# Substitutions in a minibinder for a DUF2089 protein

A methionine lay exposed on one helix of the target, with a leucine and an arginine on the following turns. This patch formed part of the binding site on a DUF2089 domain-containing protein from Planctomycetota, of which the sequence here may be a single domain. All structures and binding outcomes below were computed by a predictive model, and none was measured in an assay.

Target sequence: MALHPLESLSVEDKEFVLRFVLASGSLKDVAQAYGVSYPTLRTRLDQLIARLNEIAAGRTPDPMAELIASMVDRGQLGTKEAMRLLTTHRQSLAQTKEEQRG

Starting binder, 64 residues: SSAFRQFKRLFRVAANKGKSEDELVEILRQARKEGVSDEEIREMVASVYPEDDPVFKRIMRALQ

Folding the sequences together gives this model.
Amino acid sequence: MALHPLESLSVEDKEFVLRFVLASGSLKDVAQAYGVSYPTLRTRLDQLIARLNEIAAGRTPDPMAELIASMVDRGQLGTKEAMRLLTTHRQSLAQTKEEQRG
Amino acid sequence: SSAFRQFKRLFRVAANKGKSEDELVEILRQARKEGVSDEEIREMVASVYPEDDPVFKRIMRALQ
Repeated sequence: MALHPLESLSVEDKEFVLRFVLASGSLKDVAQAYGVSYPTLRTRLDQLIARLNEIAAGRTPDPMAELIASMVDRGQLGTKEAMRLLTTHRQSLAQTKEEQRG
Repeated sequence: SSAFRQFKRLFRVAANKGKSEDELVEILRQARKEGVSDEEIREMVASVYPEDDPVFKRIMRALQ
């Protein structure tokens, strides 16, 4: 049986959904609770919506690409390093698919 | 395309973290190298900055 789209979310995203619902959809209240700007929180919500839309459409996010983006979001990875990792990962996948076809 | 989706996600996260416009443009240039079309790149930037936003205009100018 396929996982519910919400079950596919990271712990951090699940916590965000919970806080958003408990605040009755008030981004201002959630931003105050997190100590961040409203535009910052708005962008986070839009990113979450985009991920849920992809899952609902049956497109499984690449786990490595999701991890890289998550690390940048948490401040654990710089943009240059993230681009290098993502590019290398994509290159490795392309090489693997070529070998399996050949 | 998977490149479009993956680089769009990275772009939006970097913009949310307040990365510099130069860093954001580097992400877009790398996406172009990975085969993301100029129309898709415009959509990526539009997903964060309205097309009438000065930041949108500066970023798009830097890519020309």

On the binder's first helix, Phe7 and Leu10 covered the target's Leu86, Val72 and Ala82, while Arg9 formed a salt bridge with the target's Glu66. The second helix laid Glu23, Ile27, Gln30 and Glu34 along the target's Thr79, Met83, Thr87 and Arg90. Each trial made substitutions in the incumbent, the best design so far, and was compared with it.

## Trial 1: F7W+E26D

F7W+E26D appeared to improve predicted binding. Where the binder's Phe7 had rested on the target's Leu86, tryptophan also reached Met83 and Arg90. A broad indole suits such neighbours, since it can cover both hydrophobic side chains and an arginine's flat face. On the binder's second helix, Asp26 settled against the target's Met83, which Glu26 had only grazed. Either change could have helped, and both entered the incumbent.

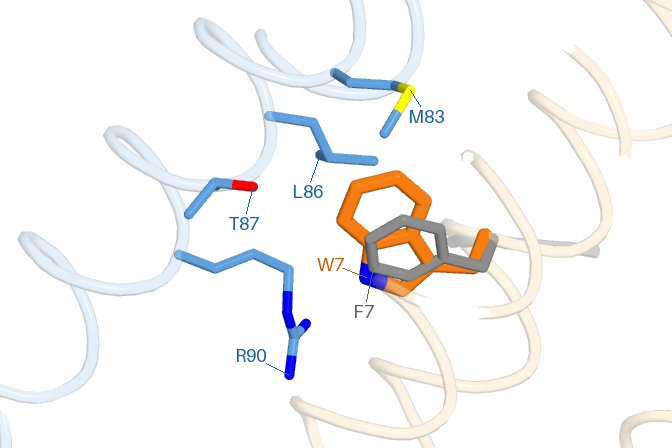
F7W beside the target's Met83, Leu86, Thr87 and Arg90, with the old side chain gray, the new one orange and target residues blue. Dashes in these pictures mark polar contacts in a single prediction; the text counts only contacts that most of the models share.

## Trial 2: E23K+I27L

For the E23K+I27L variant, predicted binding deteriorated sharply, and the model could not place the binder reliably. The binder's Glu23 had hydrogen-bonded to the target's Thr79, and its Ile27 had lain against Thr79 and Met83. Lysine cannot accept a hydrogen bond, and leucine branches differently from isoleucine, so either might have disturbed the fit. The incumbent stayed.

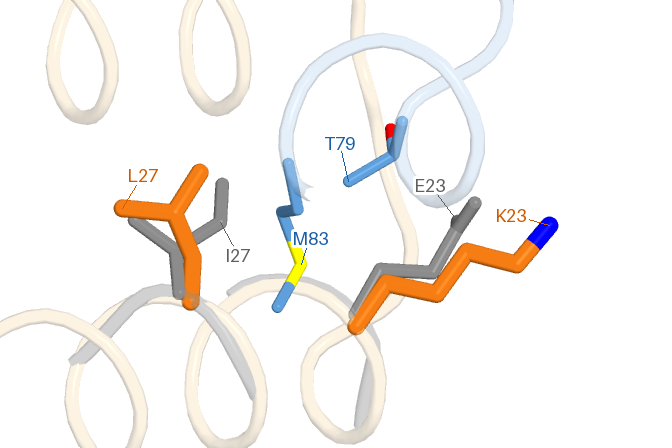
E23K+I27L overlaid on the earlier pose, by the target's Thr79 and Met83.

## Trial 3: R9K+I27L

In the presence of R9K+I27L, modelled binding appeared greatly diminished, again without a dependable pose, and the pair was dropped. The binder's Arg9 had lain on the target's Ala69 and paired with Glu66. Lysine keeps the charge but offers fewer hydrogen-bonding options. The recurrence of I27L cast suspicion on the leucine, though it was never tested alone.

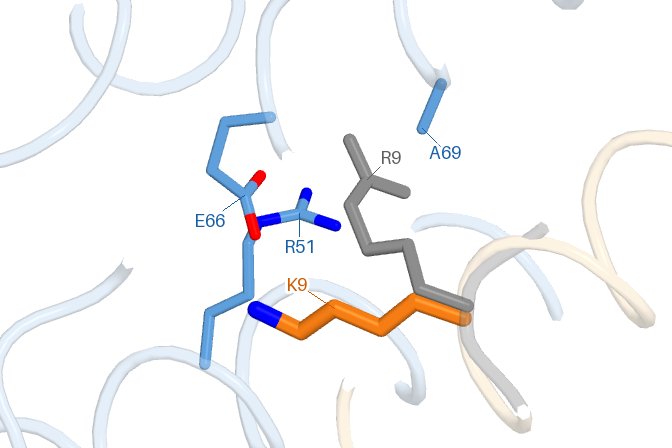
R9K overlaid on the earlier pose, among the target's Arg51, Glu66 and Ala69.

## Trial 4: V13G+K17A

V13G+K17A seemed to enhance predicted affinity. On the binder's first helix, Val13 had pressed on the target's Val72 and Asp73, which glycine merely brushed. Ala17 still touched the target's Asp73 but lacked the lysine's hydrogen bond to its backbone.

Meanwhile the binder's Leu10 gained contact with the target's Leu86, and its Asn16 hydrogen-bonded to Asp73. Smaller side chains may have let the helix seat better, even though glycine usually costs helical stability. Both substitutions were carried forward.

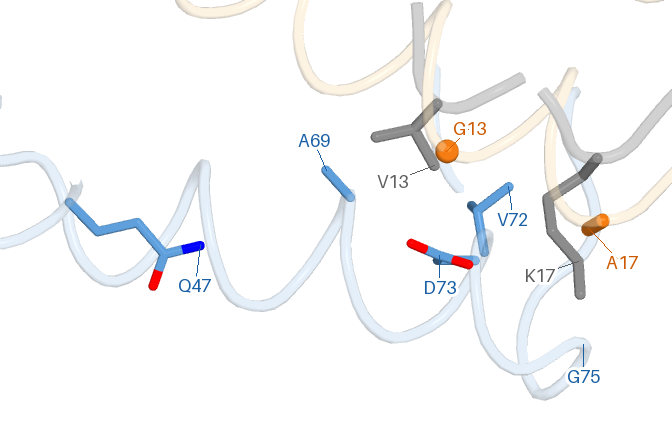
V13G+K17A near the target's Ala69, Val72 and Asp73.

## Trial 5: W7M+G13K

W7M+G13K appeared to impair predicted binding severely and was discarded. The binder's Met7 kept the target's Met83 but gave up the tryptophan's contacts with Leu86 and Arg90. Lys13, replacing the binder's glycine, formed a salt bridge with the target's Asp73, yet the binder's Leu10 left Met83 and its Glu23 lost the bond to Thr79. The new ion pair apparently could not make up for poorer packing.

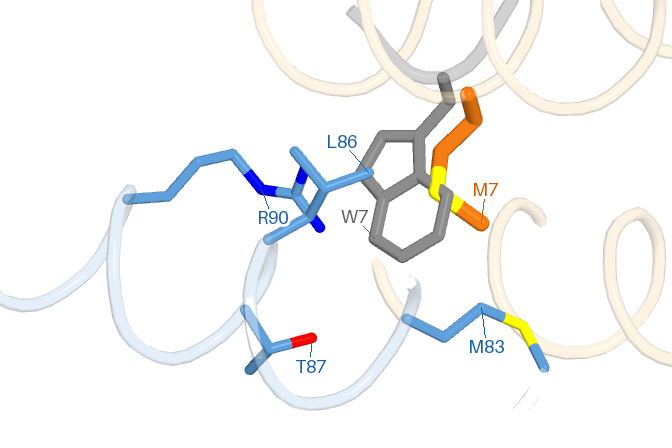
W7M beside the target's Met83, Leu86 and Arg90.

## Trial 6: L10I+A17Q

For the L10I+A17Q variant, computed binding deteriorated steeply, leaving no trustworthy pose. The binder's Leu10 had nestled among the target's Val72, Ala82, Met83 and Leu86. Isoleucine branches nearer the backbone and may have fitted this hydrophobic hollow poorly, while glutamine added bulk where the binder's Ala17 met the target's Asp73. Neither was kept.

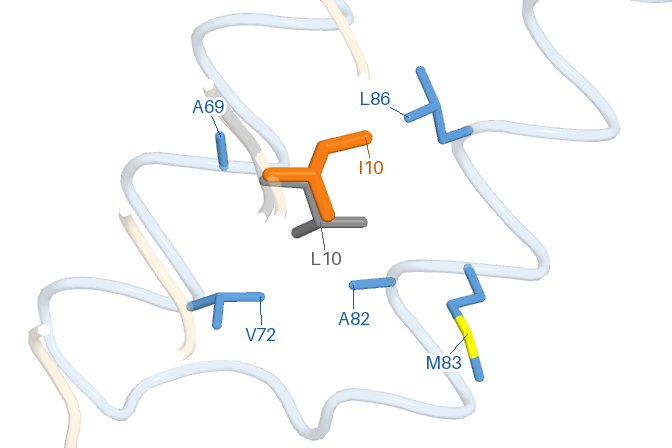
L10I overlaid on the earlier pose, among the target's Val72, Ala82, Met83 and Leu86.

## Trial 7: Q6V+W7M

In the presence of Q6V+W7M, predicted binding appeared much diminished, so the incumbent stood. The binder's Val6 still touched the target's Ala65 and Leu86 but could not make the glutamine's hydrogen bonds to Asp62 and Arg90. Met7 found no stable partner, and the binder's Leu10 lost the target's Ala82, Met83 and Leu86. Both variants carrying Met7 had loosened Leu10, suggesting that the tryptophan helped seat its neighbour.

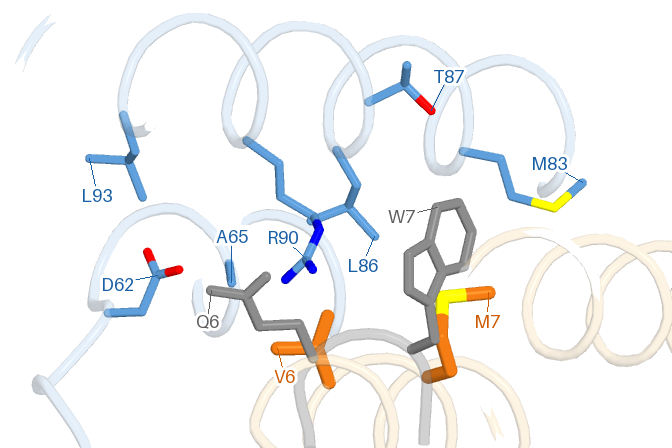
Q6V+W7M near the target's Asp62, Ala65, Met83, Leu86 and Arg90.

## Trial 8: L10I+E34Q

L10I+E34Q seemed to diminish predicted affinity drastically, and the pose was too uncertain to read. The binder's Glu34 had hydrogen-bonded to the target's Thr87 and formed a salt bridge with Arg90, which neutral glutamine cannot do. L10I had now accompanied a collapse with different partners, hinting that the hollow preferred leucine's shape. The pair was set aside.

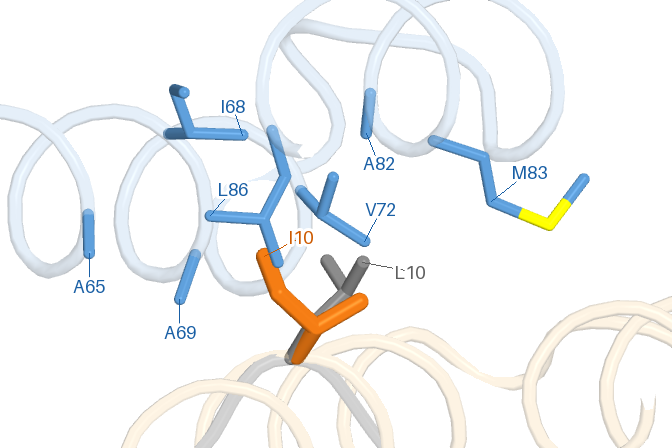
L10I overlaid on the earlier pose, near the target's Ile68, Val72, Ala82 and Leu86.

## Trial 9: A17L+K19E

A17L+K19E appeared to impair modelled binding heavily and was not retained. The binder's Leu17 touched the target's Val72 in place of Asp73. In the adjoining binder loop, Glu19 kept the lysine's contact with the target's Thr79 and added a hydrogen bond. However, the binder's Asn16 lost the target's Asp73 and its Leu10 lost Leu86. These contacts had arrived in trial 4, so renewed bulk may have unseated the helix.

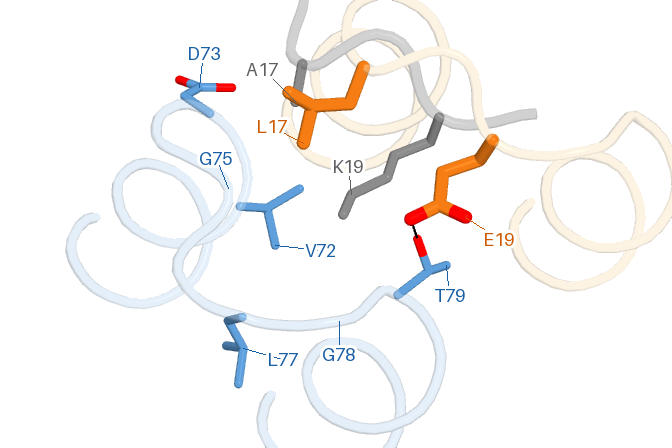
A17L+K19E near the target's Val72, Asp73 and Thr79.

## Trial 10: R12Q

For the R12Q variant, predicted binding improved. Arg12, on the binder's first helix, had held no lasting contact, whereas glutamine lay against the target's Gln47 and hydrogen-bonded to Arg51. A neutral amide can accept a bond from an arginine that would repel another positive charge. The binder's Asn16 also shifted from the target's Asp73 to Arg44 and Gln47. Made alone, R12Q could take the credit, and it joined the incumbent.

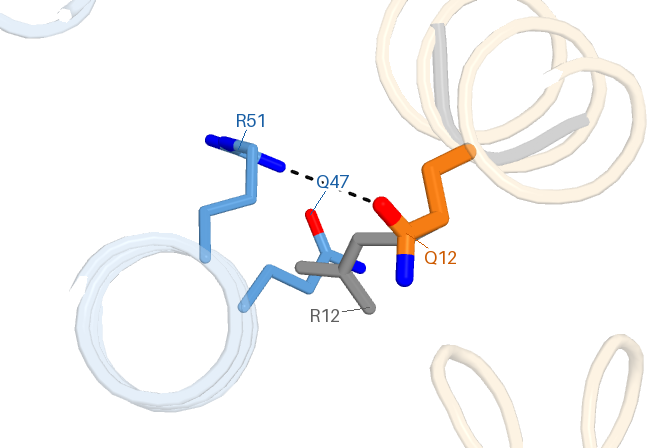
R12Q by the target's Gln47 and Arg51, with the old binder overlaid on the new pose.

## Trial 11: A14L+I27H

In the presence of A14L+I27H, computed binding appeared drastically reduced, with no credible placement of the binder. Its Ala14 had just skimmed the target's Val72 and Thr79, where leucine may have lacked room. Histidine put a polar ring where the binder's Ile27 had covered the target's Thr79 and Met83. The causes could not be separated, and the incumbent stayed.

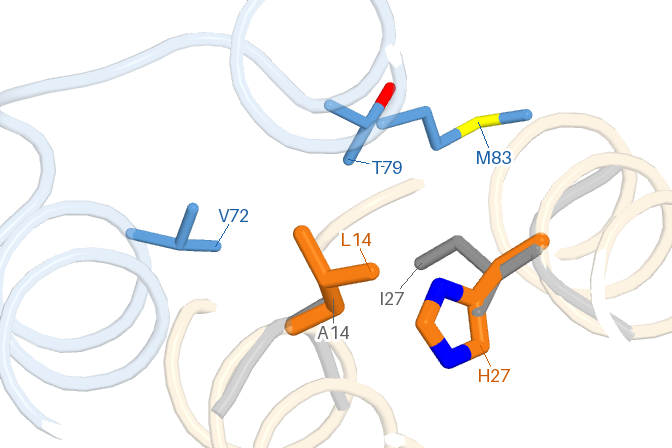
A14L+I27H overlaid on the earlier pose, by the target's Val72, Thr79 and Met83.

## Trial 12: A3V+L28A

A3V+L28A seemed to leave predicted affinity about intact. Near the binder's N-terminus, Val3 leaned on the target's Arg90, which alanine had scarcely reached. Binder position 28, on the second helix, had no persistent target contact as either leucine or alanine. Neither was adopted.

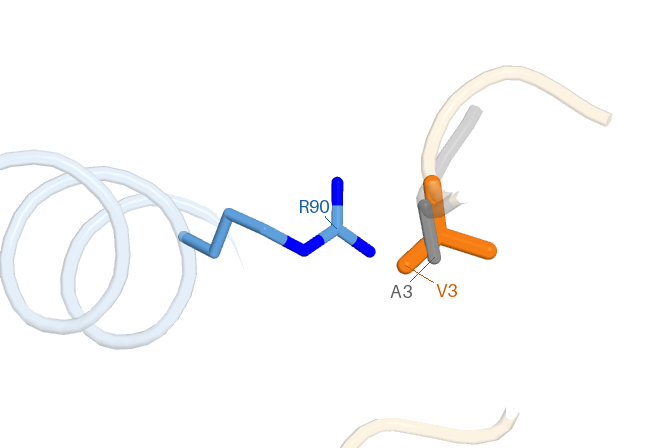
A3V beside the target's Arg90.

## Trial 13: R5M+Q6R

R5M+Q6R appeared to impair predicted binding and was dropped. The binder's Met5 touched the target's Glu54 and removed a like-charge pairing with Arg59. Its Arg6 spread over the target's Asp62, Ala65 and Leu86 but lost the glutamine's hydrogen bond to Arg90. Like valine earlier, arginine has no side-chain acceptor, which may have outweighed any relief from repulsion.

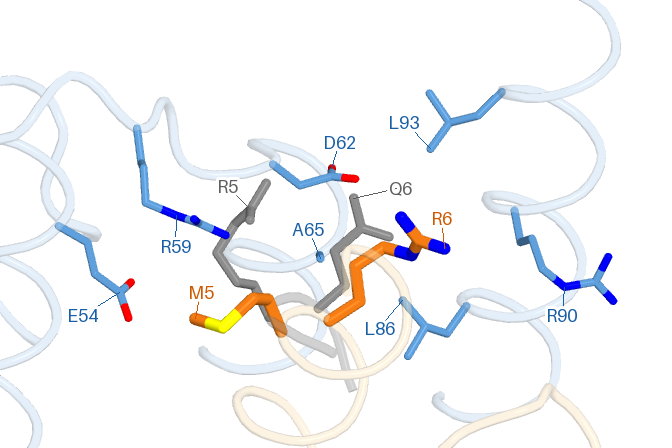
R5M+Q6R among the target's Glu54, Arg59, Asp62, Ala65, Leu86 and Arg90.

## Trial 14: Q12I+E34H

For the Q12I+E34H variant, modelled binding deteriorated, and the incumbent held. The binder's Ile12 still touched the target's Gln47 but could not hydrogen-bond to Arg51. Its His34 only brushed the target's Thr87, forfeiting the glutamate's hydrogen bond there and its salt bridge with Arg90. Each substitution deprived a target arginine of a partner, a plausible source of the decline.

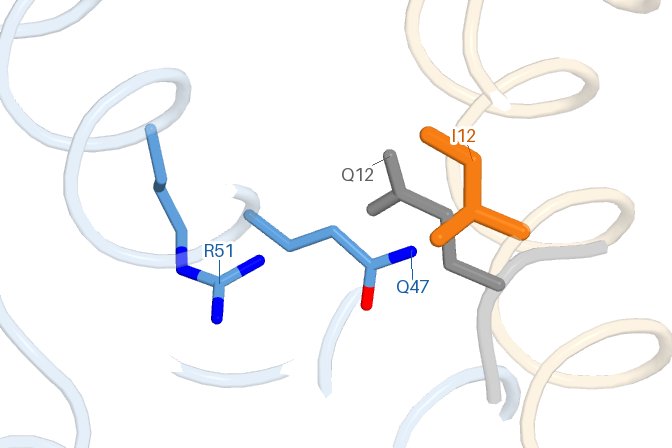
Q12I beside the target's Gln47 and Arg51.

## Trial 15: Q12R+Q30F

In the presence of Q12R+Q30F, predicted binding appeared diminished. The binder's restored Arg12 again found no steady partner, and its Asn16 lost the target's Arg44 and Gln47. On the second helix, Phe30 kept the glutamine's contact with the target's Met83 but not its hydrogen bond to Thr87. Since the reversion undid an earlier gain, the phenylalanine's own effect remained unclear. Neither was carried forward.

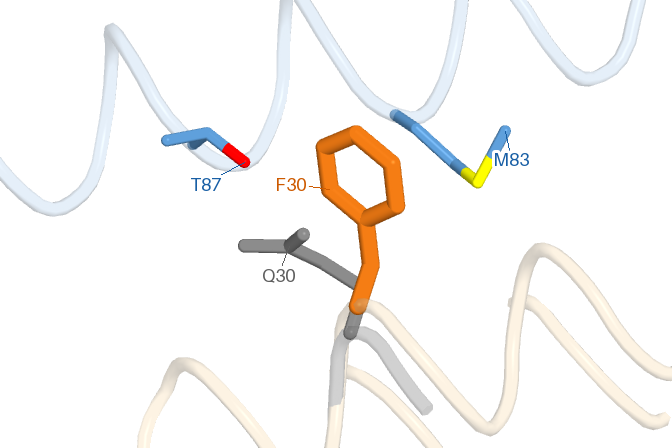
Q30F beside the target's Met83 and Thr87.

## Trial 16: D26K

D26K seemed to leave computed affinity essentially intact, and the incumbent kept its aspartate. The binder's Lys26 rested on the target's Met83 just as Asp26 had. Tolerance of a charge reversal suggested that this contact depended little on charge.

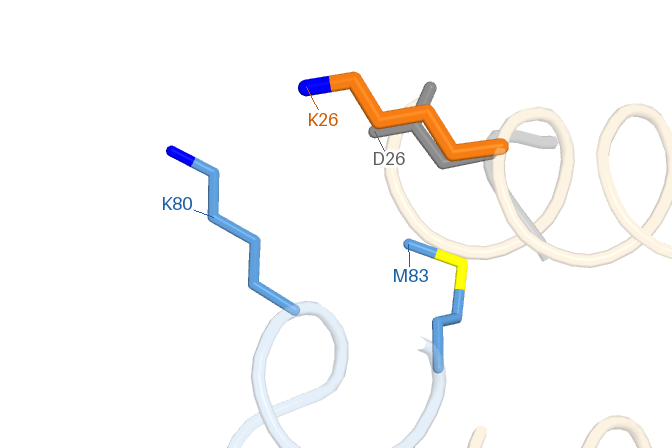
D26K near the target's Lys80 and Met83.

## Trial 17: N16T+S47Q

N16T+S47Q appeared to impair predicted binding markedly and was discarded. The binder's Thr16 touched the target's Asp73, abandoning the asparagine's contact with Arg44 and hydrogen bond to Gln47. On the binder's third helix, Ser47 had made a backbone hydrogen bond with the target's Gln47, but its glutamine replacement only grazed Thr43. The binder's Gln12 also lost its bond to the target's Arg51, suggesting that these polar contacts supported one another.

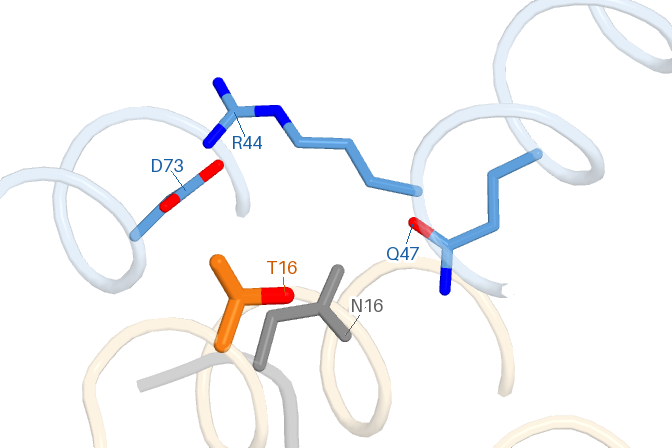
N16T near the target's Arg44, Gln47 and Asp73.

## Trial 18: A3V

For the A3V variant, predicted binding persisted about unchanged. The binder's Val3 again rested on the target's Arg90, but this extra contact at the rim brought no evident benefit, and alanine stayed.

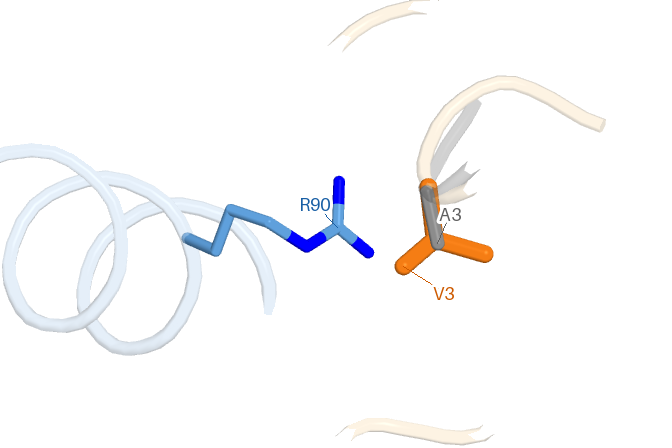
A3V next to the target's Arg90.

## The final design and what the target favored

The best design was the incumbent from trial 10, carrying F7W+R12Q+V13G+K17A+E26D. Its predicted binding was far better than that of the start, and its interface was modelled with confidence.

Final sequence: SSAFRQWKRLFQGAANAGKSEDELVDILRQARKEGVSDEEIREMVASVYPEDDPVFKRIMRALQ

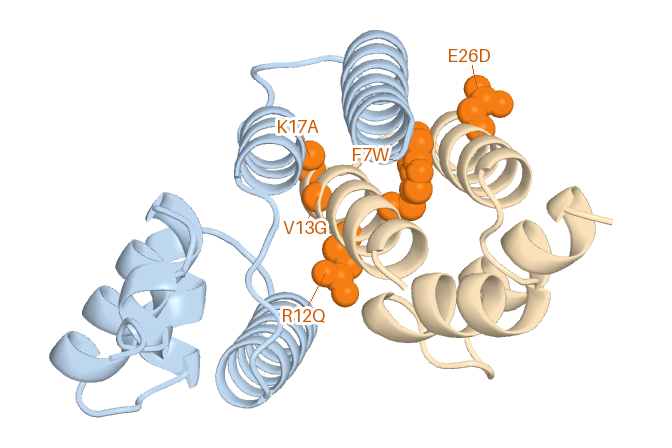
The final complex, with the target pale blue, the binder pale orange and side chains that differ from the start as orange spheres.

The predictions favored a closely fitted hydrophobic centre. The binder's Trp7 spanned the target's Met83, Leu86 and Arg90, its Leu10 filled the hollow by Val72 and Ala82, and its Ile27 covered Thr79 and Met83. Small residues at binder positions 13, 14 and 17 seemed to suit the surface around the target's Val72 and Asp73.

Around that centre, they favored polar partners: the binder's Gln6 and Glu34 for the target's Arg90, Gln12 for Arg51, Asn16 and the Ser47 backbone for Gln47, and Arg9 for Glu66. The binder's Glu23 and Gln30 bonded to the target's Thr79 and Thr87, while its positions 3, 26 and 28 tolerated the changes tried.

The predictions disfavored swapping leucine and isoleucine at binder positions 10 and 27, adding bulk near the target's Asp73, and removing acceptors that faced its arginines. Most of these preferences were inferred from paired substitutions, and the only gain traced to a single change was the neutral amide at binder position 12.